# Mutations at the interface of a minibinder with an Mth938-like protein

The starting design is a helical minibinder of 67 residues that rests its first and third helices against the target, an Mth938-like domain-containing protein from Betaproteobacteria.

Target sequence: MKFQREASSEFAITGYTAESVSVAGVEHRQSLLVSHQSVAAPWPVASFAEITASTVAAAIQVQPEIVIIGTGKKLRFPPPDALRPLRDASIGFEVMDTAAACRTYNVLLGEGRQVAALLLIE

Starting design: SNKSEREFIKKVILTAIDINKKVFNISDKEEMEKKVDELIKEKGLSEEDAKDVLLFLKRYWDHYIAQ

Backbone model:
Amino acid sequence: MKFQREASSEFAITGYTAESVSVAGVEHRQSLLVSHQSVAAPWPVASFAEITASTVAAAIQVQPEIVIIGTGKKLRFPPPDALRPLRDASIGFEVMDTAAACRTYNVLLGEGRQVAALLLIE
Amino acid sequence: SNKSEREFIKKVILTAIDINKKVFNISDKEEMEKKVDELIKEKGLSEEDAKDVLLFLKRYWDHYIAQ
Repeated sequence: MKFQREASSEFAITGYTAESVSVAGVEHRQSLLVSHQSVAAPWPVASFAEITASTVAAAIQVQPEIVIIGTGKKLRFPPPDALRPLRDASIGFEVMDTAAACRTYNVLLGEGRQVAALLLIE
Repeated sequence: SNKSEREFIKKVILTAIDINKKVFNISDKEEMEKKVDELIKEKGLSEEDAKDVLLFLKRYWDHYIAQ
């Protein structure tokens, strides 16, 4: 019997811990960008302070309609300047802790939305 | 009435994202709040869902508008 994957499972978050996020069964221990259309990519952000306009702008390259920002183990609000690239591109966004971001991303991905997530793992 | 996290994300978080896109550049707090109320009314949400959307947006606005 052949197992057939759905397209969303290829980009889906399949698990997470305090120190890792797994995408399609592959574990990542460093911050990452996940999206509806491309393989998970490293996100060069190791702490909340490194969530800036330049690092947030990385999500634009995957052409999302929605970006979910996971701020690590707890909810923290980046300064407004960090979110300006998304605002200026008319991309919807929300900010939450990384565990909540994983769950939110999966729901939106399963709804067929053009979603990306920037997930801080610190 | 209780709802699952999946339903909350689909009804509340998505609605908040949509409204935020439309009001993000409104700098006057009273003008922004009036526009938010109009947009929520247009969505036809239950009273409970509308309250949840407002609470979710308020988390965001308290950090970005007040600064």

Along binder helix 1, Ile9 and Leu14 meet a target helix bearing Thr104, Val107 and Leu108, with salt bridges from Glu5 to target Arg103 and from Arg6 and Lys10 to target Glu111. Binder Ile17, Lys21 and Phe24 continue along the target's 87–94 stretch, while helix 3 presents aromatic side chains to the region around target Phe77 and Phe93. All structures and outcomes here are computed predictions, not measurements. Each variant is compared with the parent sequence, the best design up to that point.

(1) R6E/I9M alters helix 1, where Arg6 touches target Val107 and pairs with Glu111, and Ile9 lies against target Thr104, Val107 and Leu108. The variant is a much poorer predicted binder. Glu6 only grazes target Val107, and Met9 exchanges target Leu108 for Arg103. Replacing a salt bridge with two neighbouring acids is a plausible cause, although the methionine may contribute.

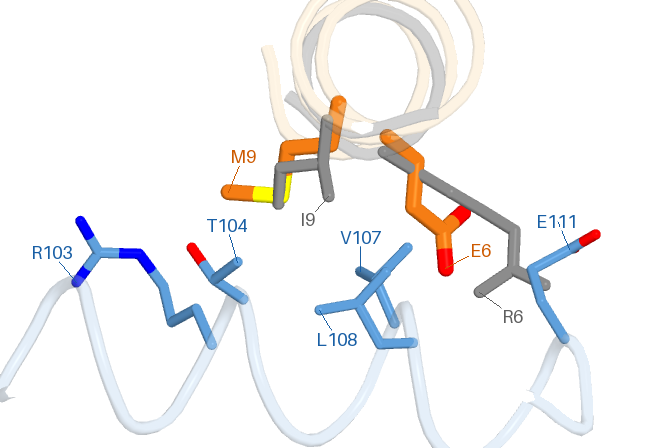
R6E/I9M beside target Arg103, Val107, Leu108 and Glu111, with old side chains in gray, new ones in orange and target residues in blue. Dashes in these pictures mark polar contacts in a single prediction; only those that persist from model to model count as bonds in the text.

(2) F24M/N25H changes the loop after helix 1, where Phe24 contacts target Arg87 and Phe93 and Asn25 scarcely reaches Arg87. The result is a better predicted binder and becomes the parent sequence. Met24 lies against target Arg87 and Ser90, its backbone hydrogen-bonding to the former, while His25 bonds to Ser90 and the Arg87 backbone. Binder Asp18 also gains a salt bridge to target Arg113. The added polar contacts probably help, but neither mutation can be credited alone.

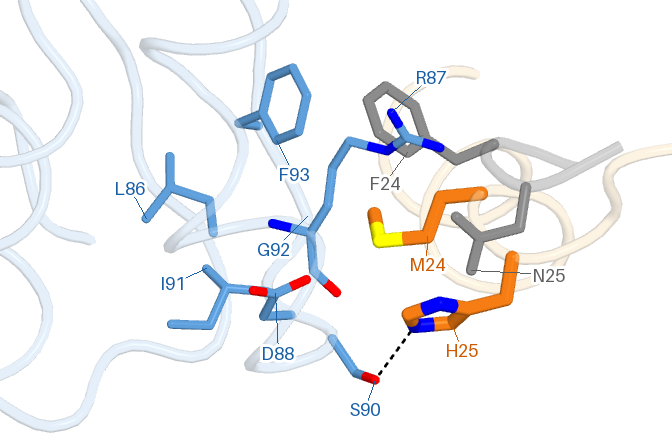
F24M/N25H with target Arg87, Ser90 and Phe93.

(3) Y60N replaces a helix 3 tyrosine that rests on target Phe93. This variant is a better predicted binder, and the mutation is carried forward. Asn60 touches target Phe77, binder His63 reaches target Pro78 and Pro80, and binder Asn20 hydrogen-bonds to the target Phe93 backbone. Although binder His25 and Tyr64 give up contacts, the smaller side chain may let its neighbours settle more favourably.

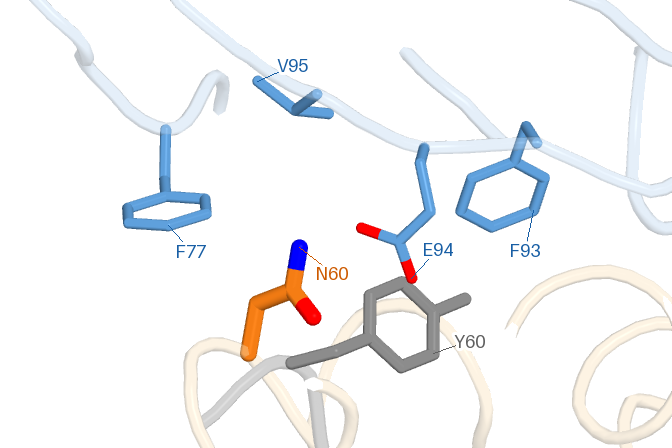
Y60N with target Phe77, Phe93 and Glu94.

(4) I17L changes the helix 1 residue seated on target Ile66, Gly92 and Glu94. Conservative as it is, the mutation gives a much poorer predicted binder. Leu17 trades target Gly92 for Phe93, binder Asp18 approaches the like-charged target Glu65, and helix 3 loses contacts. Since the two side chains are isomers, shape is the likely issue.

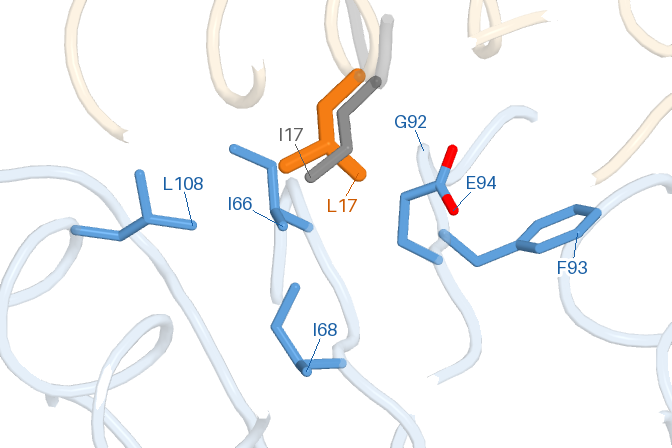
I17L with target Ile66, Gly92, Phe93 and Glu94.

(5) I17N/M24Q puts amides in place of that same isoleucine and of Met24, which now touches target Arg87, Ser90 and Phe93. The variant is a far poorer predicted binder. Asn17 keeps target Ile66 and Gly92, Gln24 keeps only Arg87, and binder Asp18, Asn20 and His25 lose polar contacts. Reduced nonpolar coverage at either site could be responsible.

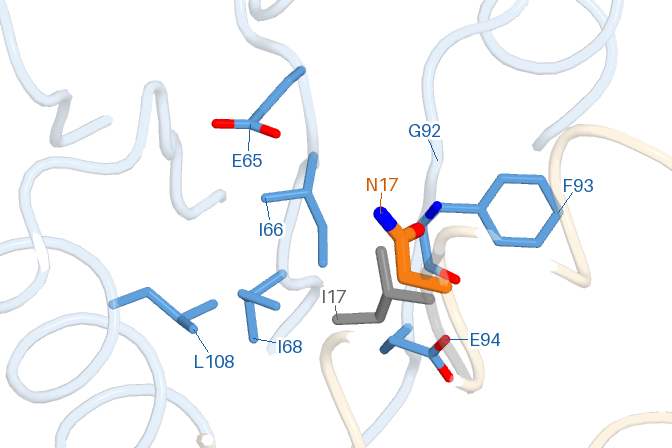
I17N with target Ile66, Gly92 and Glu94.

(6) R6K/H63R alters Arg6, which lies on target Val107, and His63, which contacts target Phe77, Pro78, Pro80, Leu83, Arg87 and Phe93. Predicted binding is essentially unchanged, and the parent sequence is retained. Lys6 still touches target Val107, whereas Arg63 keeps only Phe77. A new salt bridge from binder Lys21 to target Glu65 may offset some of the loss.

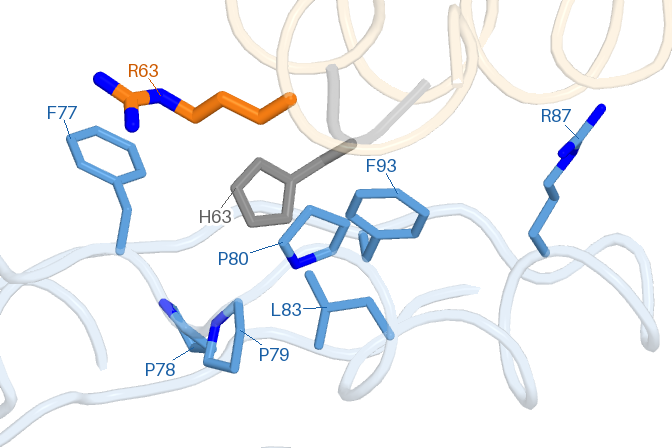
H63R with target Phe77, Pro80, Leu83 and Phe93.

(7) D18P/M24F replaces Asp18, the partner of target Arg113, and restores phenylalanine where Met24 meets target Arg87, Ser90 and Phe93. This is a much poorer predicted binder. It cannot be placed reliably on the target, so its contacts are unknown. Proline lacks a backbone amide hydrogen and may disrupt helix 1, though its effect is not separated from that of the reversion.

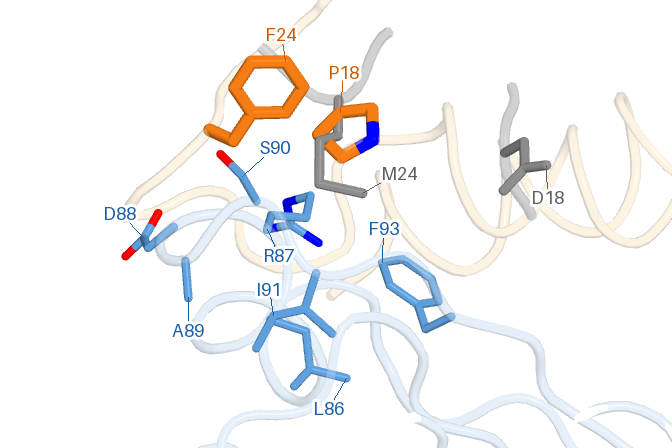
D18P/M24F laid onto the pose of the parent sequence, near target Arg87, Ser90 and Phe93.

(8) I17V removes one carbon from the side chain facing target Ile66, Gly92 and Glu94. A poorer predicted binder results. Val17 keeps all these partners, so the contacts do not explain the decline. Valine shares the β-branching of isoleucine but may fill the space less completely, which would fit a milder penalty than that of leucine.

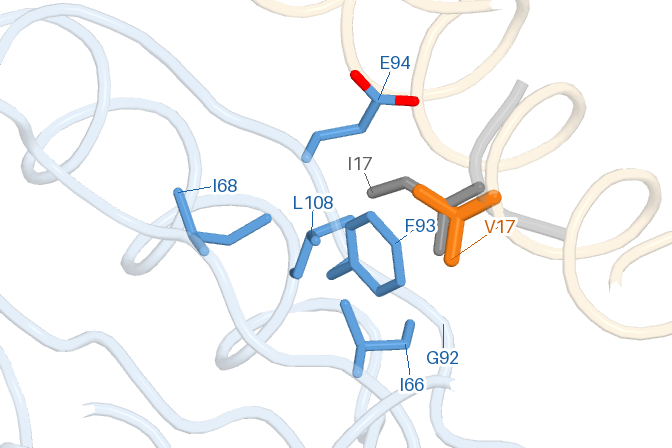
I17V with target Ile66, Gly92 and Glu94.

(9) E5D/R6M shortens Glu5, which pairs with target Arg103, and removes the charge of Arg6 beside target Val107. The variant is a poorer predicted binder. Met6 stays on Val107, but Asp5 makes no lasting contact, and binder Lys10 loses its salt bridge to target Glu111. Aspartate may be too short to reach the target arginine, loosening this end of the helix.

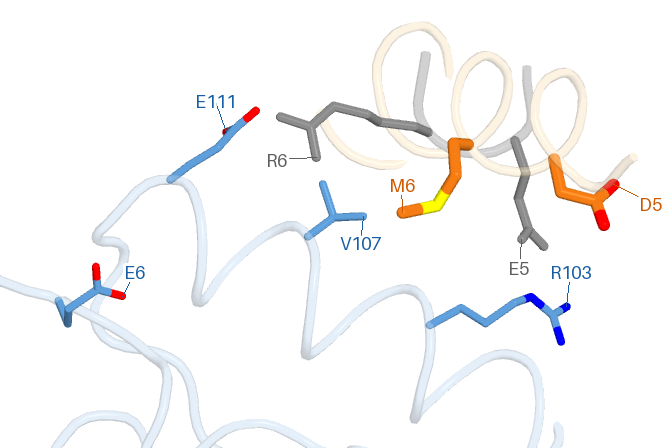
E5D/R6M with target Arg103, Val107 and Glu111.

(10) K21L substitutes a lysine late in helix 1 that lies along target Ser90 and Gly92. The mutation yields a much poorer predicted binder. Leu21 touches target Ile91 and Gly92, while binder Asn20 and Met24 lose their links to target Phe93. A branched, uncharged side chain may suit this site near target Glu65 less well than a flexible, positive one.

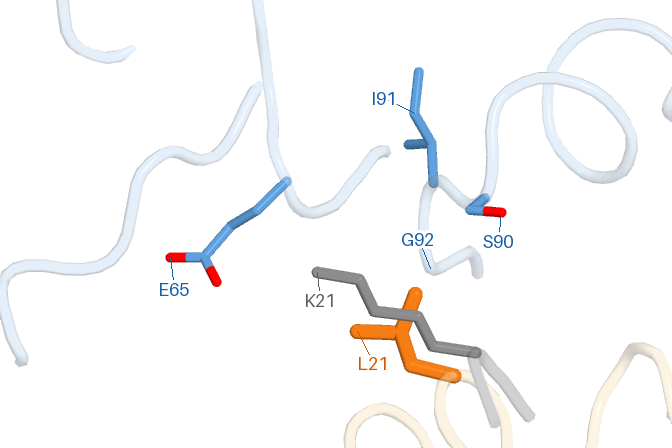
K21L with target Glu65, Ser90, Ile91 and Gly92.

(11) E5L/R6K changes Glu5 and Arg6, which contact target Arg103 and Val107 respectively. The result is a poorer predicted binder. Both new side chains touch the same partners, but Leu5 cannot form a salt bridge. That loss is the likelier cause, since R6K also occurs in the neutral variant 6.

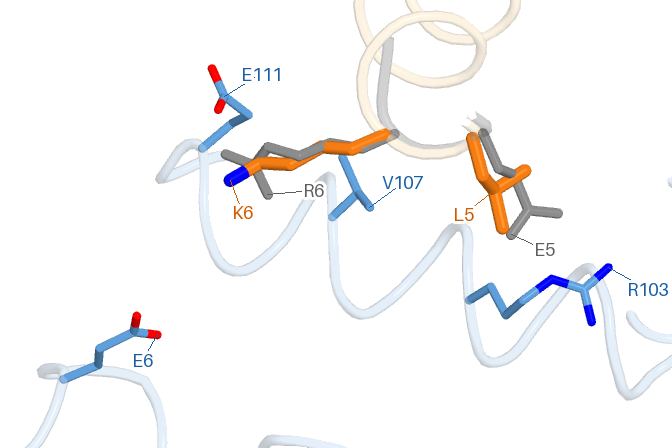
E5L/R6K with target Arg103 and Val107.

(12) E5K/N20A reverses the charge paired with target Arg103 and truncates Asn20, which hydrogen-bonds to target Glu94 and the Phe93 backbone. This variant is a poorer predicted binder. Lys5 sits close to the positive target arginine, and Ala20 has no persistent partner. Repulsion and the missing hydrogen bonds may both contribute.

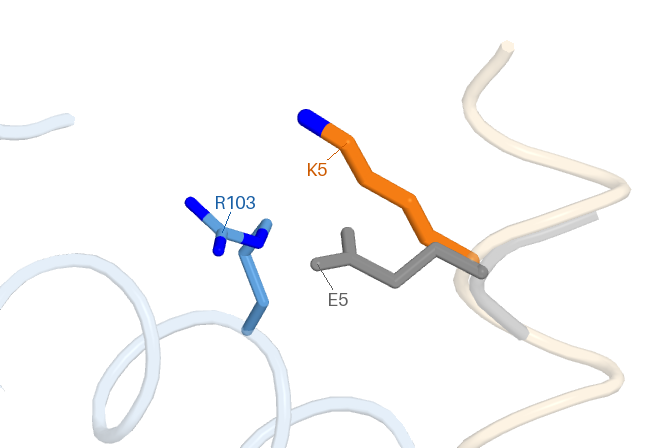
E5K with target Arg103.

(13) L14V/I17L alters Leu14, on target Leu108, together with Ile17, on target Ile66, Gly92 and Glu94. The combination is a far poorer predicted binder. Val14 retains its partner, while Leu17 leaves target Gly92 and reaches Ile68 and Leu108. Binder Arg59 and Asn60 both lose target Phe77. Variant 4 suggests that Leu17 could account for the decline, and a smaller neighbour does not rescue it.

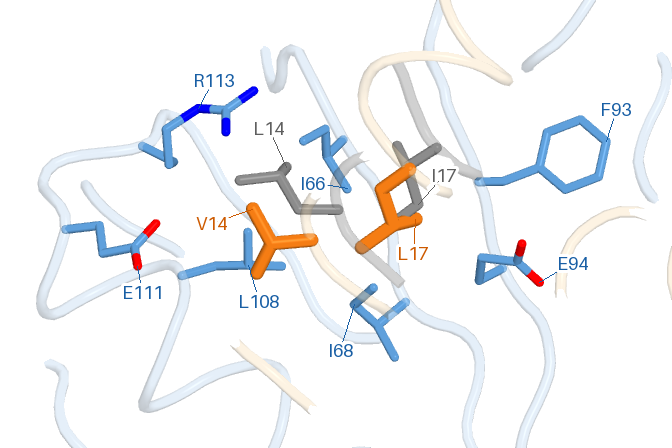
L14V/I17L with target Ile66, Ile68, Glu94 and Leu108.

(14) N20Q/H63R lengthens the amide bonded to target Phe93 and Glu94 and replaces the histidine lying among target Phe77, Pro80 and Leu83. The variant is a better predicted binder and becomes the parent sequence. Gln20 keeps the backbone hydrogen bond to target Phe93 and now also packs against that residue, though the Glu94 bond is lost. Arg63 touches target Phe77, and binder Lys21 pairs with target Glu65. Because H63R brings no gain alongside R6K, the longer reach of glutamine may matter, but no variant tests it alone.

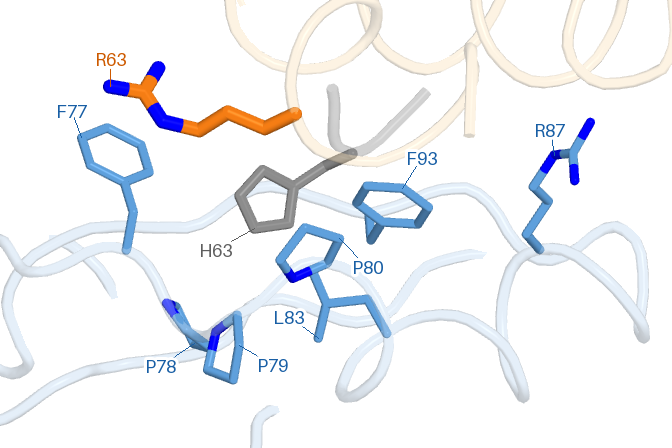
H63R with target Phe77, Pro80, Leu83 and Phe93.

(15) I9V/Y64F trims Ile9, on target Thr104 and Val107, and Tyr64, which hydrogen-bonds to the target Pro78 backbone and touches Pro80, Leu83 and Phe93. This gives a poorer predicted binder. Val9 keeps its partners and adds target Leu108, whereas Phe64 retains only Phe93 and binder Arg63 takes over much of the vacated patch. The tyrosine hydroxyl may anchor the ring, although a cost from Val9 is not excluded.

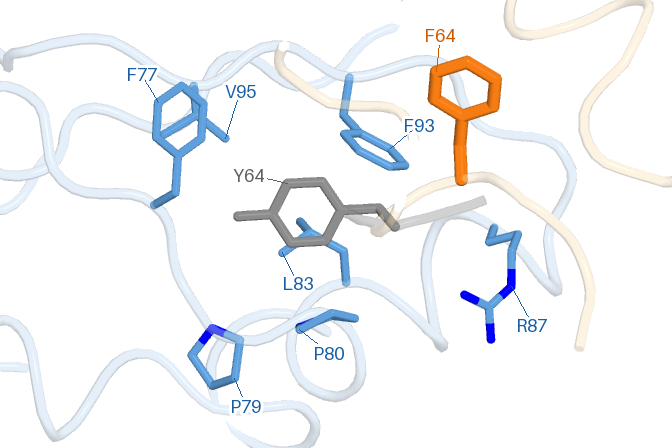
Y64F with target Phe77, Pro80, Leu83 and Phe93.

(16) I13V shortens a helix 1 residue that only brushes target Thr104 and Glu94. The variant is a comparable predicted binder, and the parent sequence stands. Val13 makes the same marginal contacts, suggesting that the missing carbon contributes little.

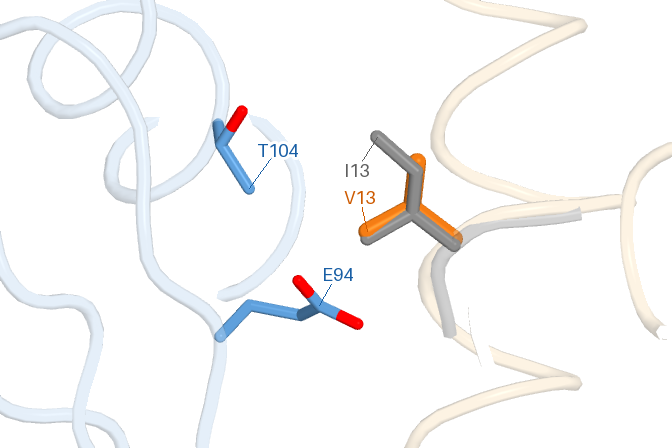
I13V with target Glu94 and Thr104.

The best design overall is variant 14, which carries N20Q/F24M/N25H/Y60N/H63R. It is a far better predicted binder than the starting design, and its interface is modelled with confidence.

Final design: SNKSEREFIKKVILTAIDIQKKVMHISDKEEMEKKVDELIKEKGLSEEDAKDVLLFLKRNWDRYIAQ

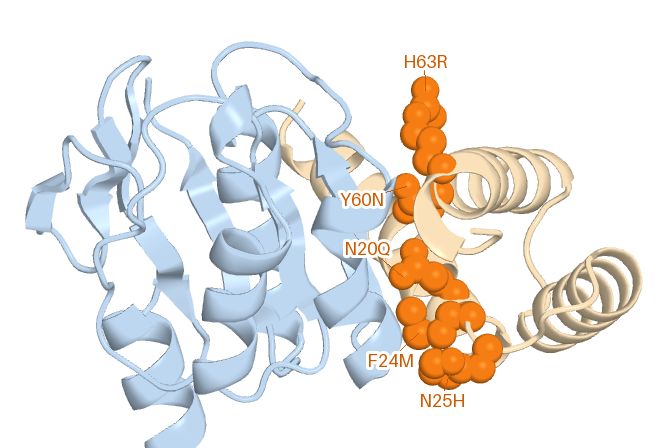
The final complex, with the target in pale blue, the binder in pale orange and side chains that differ from the start as orange spheres.

The predictions favour a binder whose first helix combines closely fitted nonpolar side chains with flanking charges. Isoleucine is preferred at position 17, over target Ile66 and Gly92, while Ile9 and Leu14 cover the target helix. Binder Glu5, Lys10, Asp18 and Lys21 pair with target Arg103, Glu111, Arg113 and Glu65 respectively. Amides suit positions 20 and 60, where glutamine and asparagine both hydrogen-bond to the target Phe93 backbone, and Met24 with His25 suits the surface at target Arg87 and Ser90. In helix 3, Arg59 and Arg63 lie on target Phe77, and Tyr64 bonds to the target Pro78 backbone.

The predictions most clearly disfavour leucine or valine at binder position 17 and leucine at 21. On the less direct evidence of paired mutations, they also argue against replacing Glu5, placing an acid at 6 or proline at 18, and removing the hydroxyl of Tyr64.